# Reading side-chain replacements in a minibinder for a DUF982 protein

The target is a DUF982 domain-containing protein, or possibly one domain of it: MRHPAIFPIHHDDPRPDHEQKQAALGYLNQAWAEARLDGVDGDCLAQASLFAALAELVSTYGEDAVAKFTEGFAARVRNGEFSLALARQ

The starting design is a 90-residue minibinder: SDVEAFREALERLERMAEEAETEDEYDLIIEKYSAGMQKIADLIARIKQGKRGLSEEEAREEIRRLLELWREYKERSEEVKEMYARKFRQ

A model of the two together, with the target as the first chain:
Amino acid sequence: MRHPAIFPIHHDDPRPDHEQKQAALGYLNQAWAEARLDGVDGDCLAQASLFAALAELVSTYGEDAVAKFTEGFAARVRNGEFSLALARQ
Amino acid sequence: SDVEAFREALERLERMAEEAETEDEYDLIIEKYSAGMQKIADLIARIKQGKRGLSEEEAREEIRRLLELWREYKERSEEVKEMYARKFRQ
């Protein structure tokens, strides 16, 4: 599954570095595990993470661009982009 | 079991990594490793909170197996990142 272009790219602007995204996922996995093992509620951790990510994107790109970007999220969720298939009990 | 399901997903991801050719394919695989690690951590937390109906000894053994699996997911993900770097160099 392709990651979507987050925002319009100016002709002269550098593209996001794939290796920066890879490193970020590593840090986030570590932080997630530490928080969960310390007893942080999973739903709270998810909501805080979503708020923090959206706040950062809004700070960078503005509300209109971020709102437009989020319009496609429902379809991405339904298409399984964020799912890891596990056997059911 | 949950450990078996995570191991099956790990094997699937390893096969996907063997066949990956594009940057987007590598991104997807790494993202799925990350999602798996997140779910393993979530399960460990639920076991520690007594939410899985395990005895104390069963919980300790299950947590040990899941931590080992979490580390394995991490290691395989790092290998995929290295494969990416060799193929695309950025």

The target's site has a helical part, running from H18 through N29 and W32 to R36 and L37, and a loop around L84. The binder lays helix 2 along the helical part, with helix 1 beside the loop and helix 3 reaching the target's H18, E19 and Q22.

Every structure and outcome here is computed, so the rankings describe predicted interfaces that no experiment has tested. Each mutant is built on, and compared with, the best design so far, called the template.

## D42→Y + K81→R

What happens with tyrosine at position 42 of helix 2 and arginine at 81 of helix 3? The mutant ranks far worse. In the template, D42 hydrogen-bonds to target W32 and forms a salt bridge with target R36, while K81 bonds to the backbone of target Q22. The mutant cannot be placed reliably on the target. Losing the acid is a plausible cause, though neither replacement is tested alone.

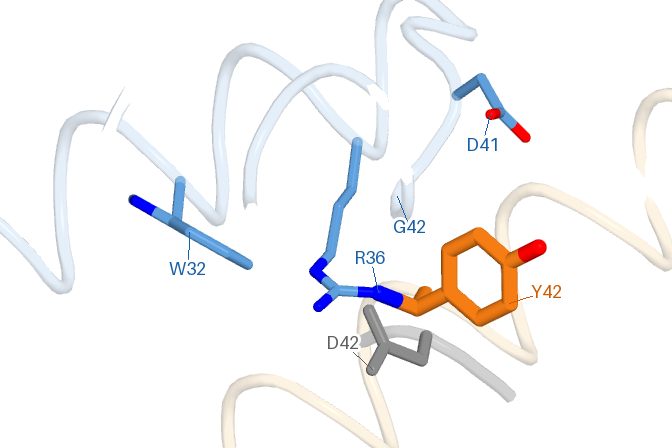
D42→Y beside target W32, R36, D41 and G42, with the old side chain gray, the new one orange and target residues blue. The close-ups each come from a single predicted structure, whose polar contacts are dashed; some don't hold up in repeat predictions, and the text doesn't count them.

## A41→V

How does a slightly bigger side chain fare in helix 2? It outperforms the template in silico. Alanine touches only target A33, whereas valine also reaches target R36 and L37. Its two extra methyl groups probably fill spare room against a largely nonpolar surface. This mutant becomes the template.

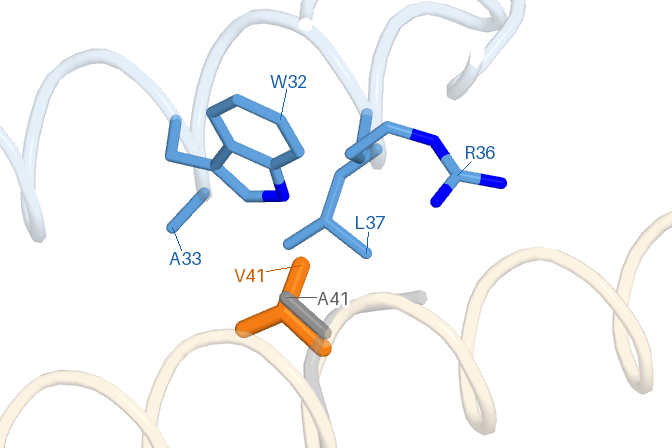
A41→V with target W32, A33, R36 and L37.

## D27→Y + I44→W

What about two aromatic rings, far apart on helix 2? This mutant is expected to be a weaker binder. Y27 lies against target H18, K21 and L25 but lacks aspartate's hydrogen bond to the histidine. W44 meets target L37, as isoleucine does. The lost bond may matter, but the replacements cannot be separated here.

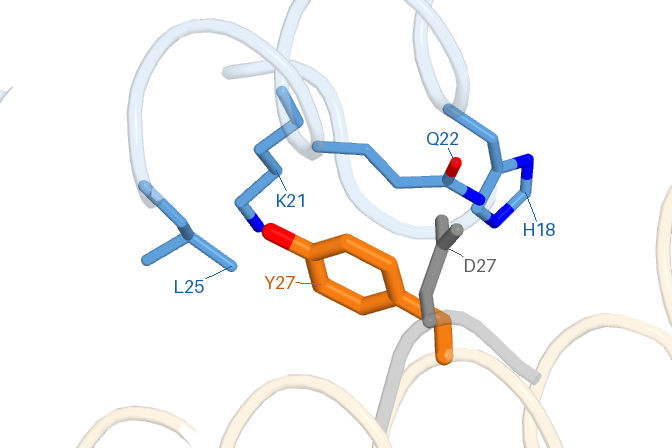
D27→Y with target H18, K21, Q22 and L25.

## Q38→L

Does leucine suit the middle of helix 2? The mutant ranks far worse. Leucine keeps glutamine's contact with target W32 and adds target N29, yet the binder's S34 loses its backbone hydrogen bond to that asparagine, and the binder's M37 loses contact with it too. A branched, nonpolar side chain seems to disturb this polar neighborhood.

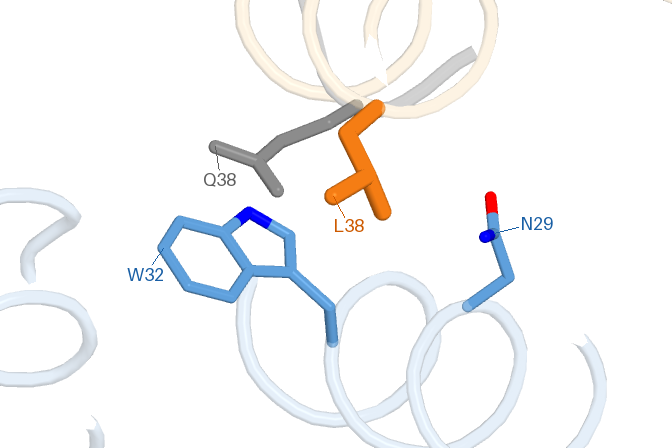
Q38→L with target N29 and W32.

## A9→V + I30→F

What comes of enlarging one hydrophobic residue in helix 1 and another in helix 2? The pair ranks better and is carried forward. V9 still touches target L86 and F30 still touches target Q22, although the binder's K81 loses its hydrogen bond to the Q22 backbone. Fuller packing against the same partners may explain the gain, with either replacement or both responsible.

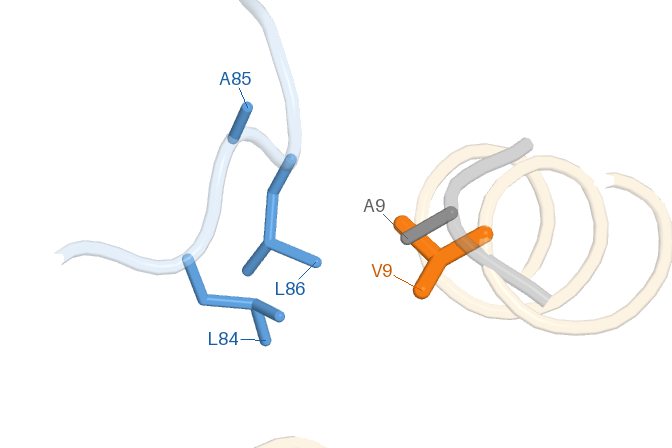
A9→V with target L84, A85 and L86.

## R46→D

How much does reversing a charge late in helix 2 matter? The ranking hardly moves, and R46 stays. Arginine sits near the like-charged target R36, and aspartate turns that encounter into a salt bridge. The binder's M37 meanwhile loses contact with target N29. An attractive-looking charge pair need not improve a design.

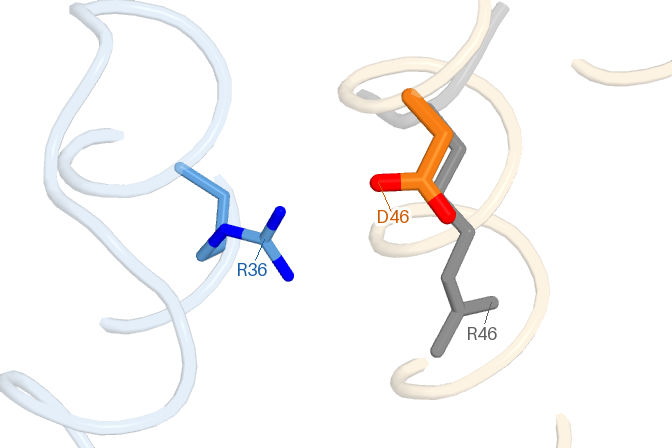
R46→D with target R36.

## A45→W + Q90→W

What do tryptophans do in helix 2 and at the binder's tail? Together they underperform in silico. Position 90 has no lasting target contact in either form. W45 rests on target R36 as alanine does, but two hydrogen bonds disappear: binder D42 to target W32, and the binder's S34 backbone to target N29. Bulk at 45 may be shifting the helix.

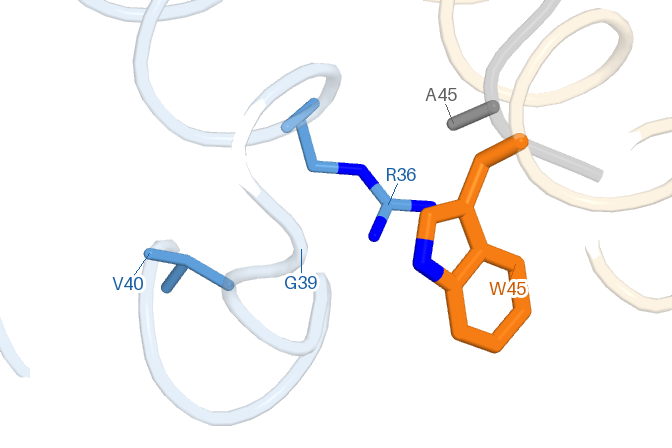
A45→W with target R36, G39 and V40.

## A35→Y + I44→E

How does helix 2 take a new ring and a new acid? This mutant is expected to be a much weaker binder. Alanine only grazes target L84, while tyrosine presses on both S83 and L84 of that loop, and helix 1 loses contacts with target A85 and L86. E44 puts a charge against the nonpolar target L37, isoleucine's partner. Either crowding or that mismatch could be costly.

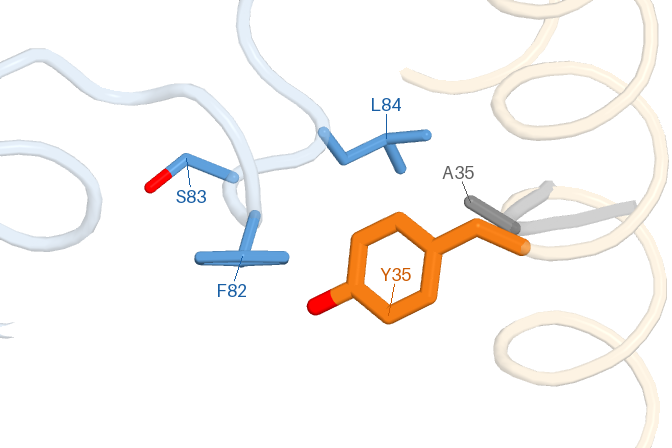
A35→Y with target F82, S83 and L84.

## K48→L + Y84→R

What follows from removing a positive charge in helix 2 and adding one in helix 3? The mutant ranks far worse. In the template, K48 merely brushes target L37, while Y84 lies against target H18 and E19. Losing the ring is therefore the likelier cause, but the mutant gives no dependable complex in which to check.

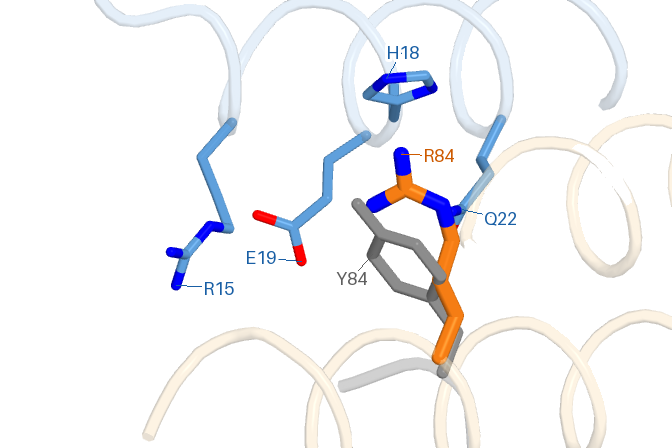
Y84→R, overlaid on the template's pose, with target R15, H18, E19 and Q22.

## D27→F

And phenylalanine alone, early in helix 2? It underperforms in silico. In this template, D27 has a hydrogen bond to target H18 and a salt bridge with target K21. Phenylalanine touches both residues but can make neither bond, suggesting that polar pairing is worth more here than added surface.

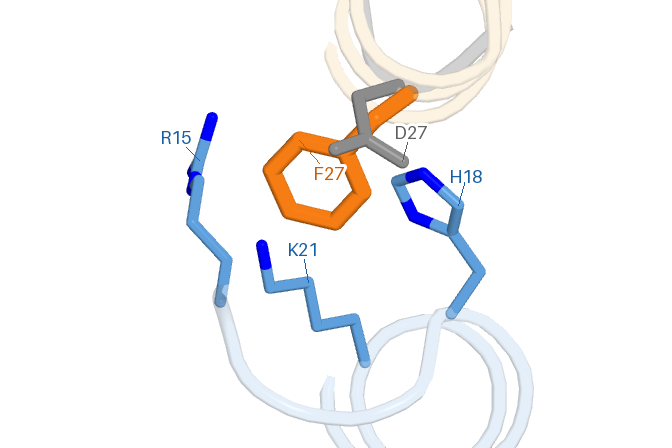
D27→F with target R15, H18 and K21.

## D27→T + Y84→S

How do small hydroxyl side chains fare at these positions in helices 2 and 3? The mutant ranks far worse. T27 preserves the hydrogen bond to target H18 but gives up the salt bridge with target K21. S84 loses tyrosine's packing against target H18 and E19, and only skims target Q22. Both losses fall at the same end of the site, and both may contribute.

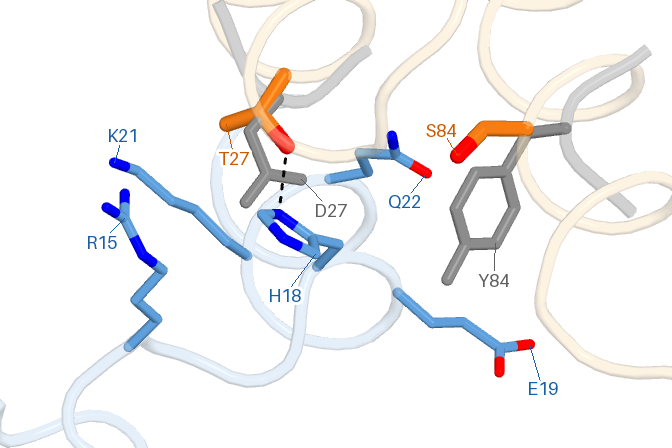
D27→T + Y84→S with target R15, H18, E19, K21 and Q22.

## A5→L + Q49→T

What about lengthening a side chain in helix 1 while shortening one in helix 2? The mutant ties with the template in silico and is not kept. Position 5 trades a faint contact with target L86 for packing against target A87, and position 49 loses its faint contact with target R36. These peripheral positions appear tolerant, unless their effects cancel.

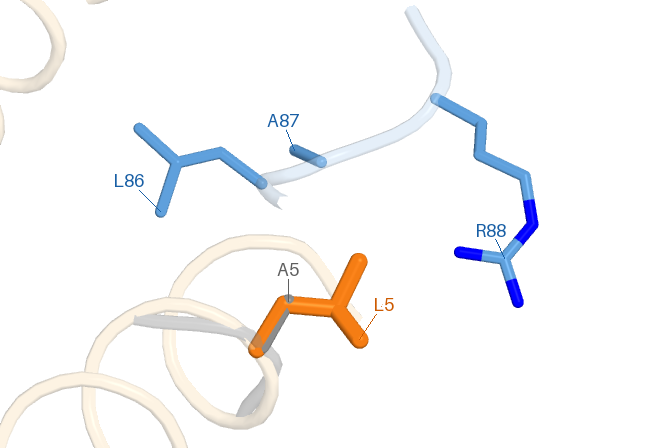
A5→L with target L86, A87 and R88.

## E23→A

What does trimming a glutamate near the start of helix 2 do? The mutant ranks about the same, so E23 remains. Alanine touches target H18 just as glutamate does, which suggests that this contact needs neither the charge nor the length.

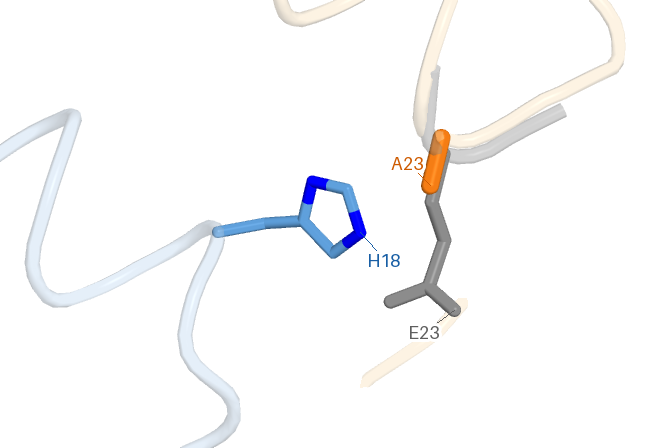
E23→A with target H18.

## A35→Y + Q38→Y

How do two tyrosines fare a turn apart in helix 2? They rank worse. Y35 makes fuller contact with target L84 than alanine does, and Y38 keeps target W32 while adding target R36. However, the binder's S34 loses a hydrogen bond to target N29, and its R12 loses one to the backbone of target A85. The rings may gain contact at their neighbors' expense.

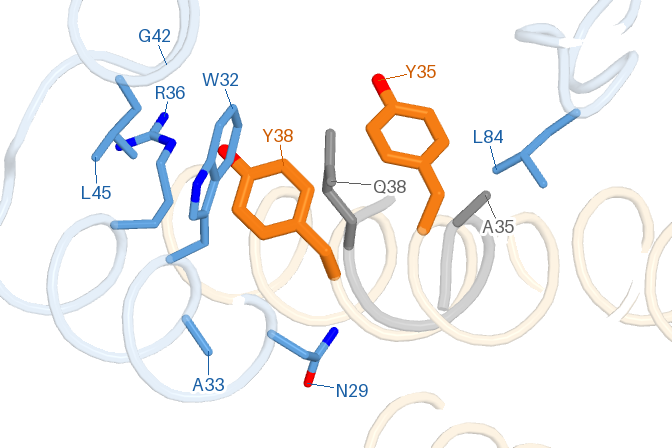
Q38→Y + A35→Y with target N29, W32, A33, R36, G42, L45 and L84.

## F30→T

What happens when this helix 2 ring becomes small and polar? The mutant is expected to be a weaker binder. Threonine keeps contact with target Q22 and even adds a hydrogen bond to it, but the binder's E23 and D27 stop packing against target H18. A larger hydrophobic residue probably seats this end of the helix better.

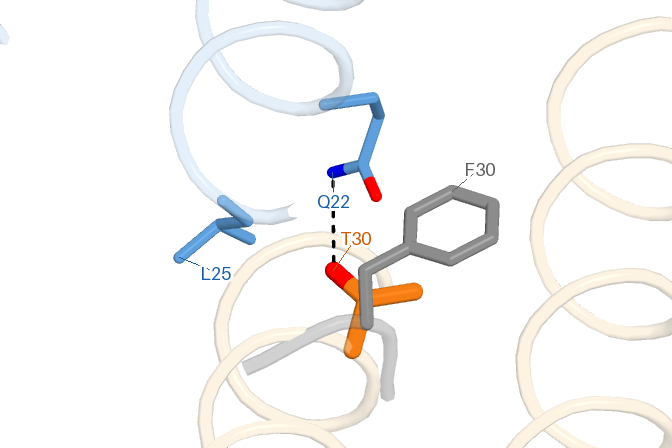
F30→T with target Q22 and L25.

## F6→L + W70→Y

What comes of shrinking aromatic residues in helices 1 and 3? The mutant outperforms in silico and becomes the template. F6 rests on target L86, whereas L6 only brushes target L84. W70 grazes target Q30 and A33, and Y70 has no consistent partner. Elsewhere, the binder's K32 gains hydrogen bonds to the backbone of target E81 and S83, but these also appear with F30→T, so the contacts do not readily explain the gain.

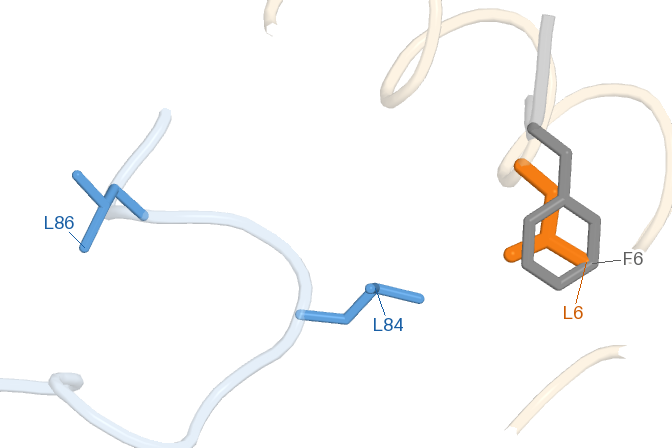
F6→L with target L84 and L86.

## Y84→F + R89→E

What about removing a hydroxyl in helix 3 and reversing a charge in the tail? The mutant ranks worse and is set aside. F84 keeps tyrosine's contact with target H18 but not with target E19, and E89 loses arginine's salt bridge to that glutamate. Both replacements withdraw from the same target residue, so their shares of the loss are unknown.

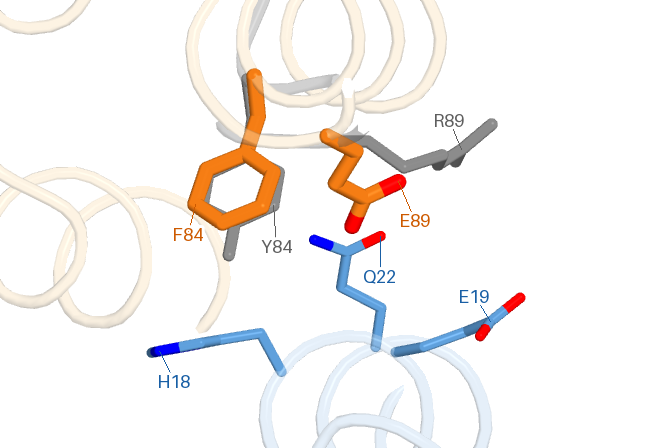
Y84→F + R89→E with target H18, E19 and Q22.

## F6→L + A9→V + I30→F + A41→V + W70→Y

The best design carries these five replacements and ranks far better than the start, with a confidently predicted interface: SDVEALREVLERLERMAEEAETEDEYDLIFEKYSAGMQKIVDLIARIKQGKRGLSEEEAREEIRRLLELYREYKERSEEVKEMYARKFRQ

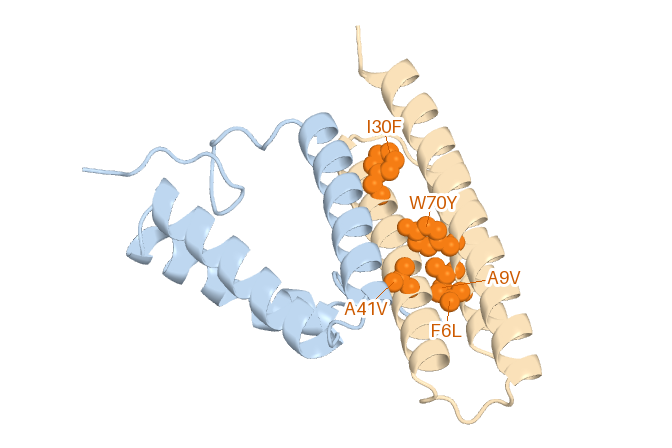
The whole final complex, with the target pale blue, the binder pale orange and side chains that differ from the start as orange spheres.

What, then, does this target want? The predictions favor an interface carried by the binder's helix 2, with hydrophobic residues of fitting size: valine at 41 against target A33 and R36, phenylalanine at 30 against target Q22, and probably isoleucine at 44 against target L37.

Between these, they favor polar binder residues: an acid at 27 for target H18 and K21, glutamine at 38 beside target W32, and an undisturbed S34 bonding to target N29. On the less direct evidence of paired replacements, they also favor keeping the binder's D42 for target W32 and R36, its Y84 for target H18 and E19, and its R89 for target E19. Binder V9, L6 and Y70 belong to favorable pairs, with their individual roles unresolved.

The predictions count against rings at binder position 27, leucine at 38 and threonine at 30. More tentatively, they discourage bulky aromatics at 35, 38, 44 and 45, and an acid at 44. Extra contact tends not to pay here when it costs the hydrogen bonds along helix 2.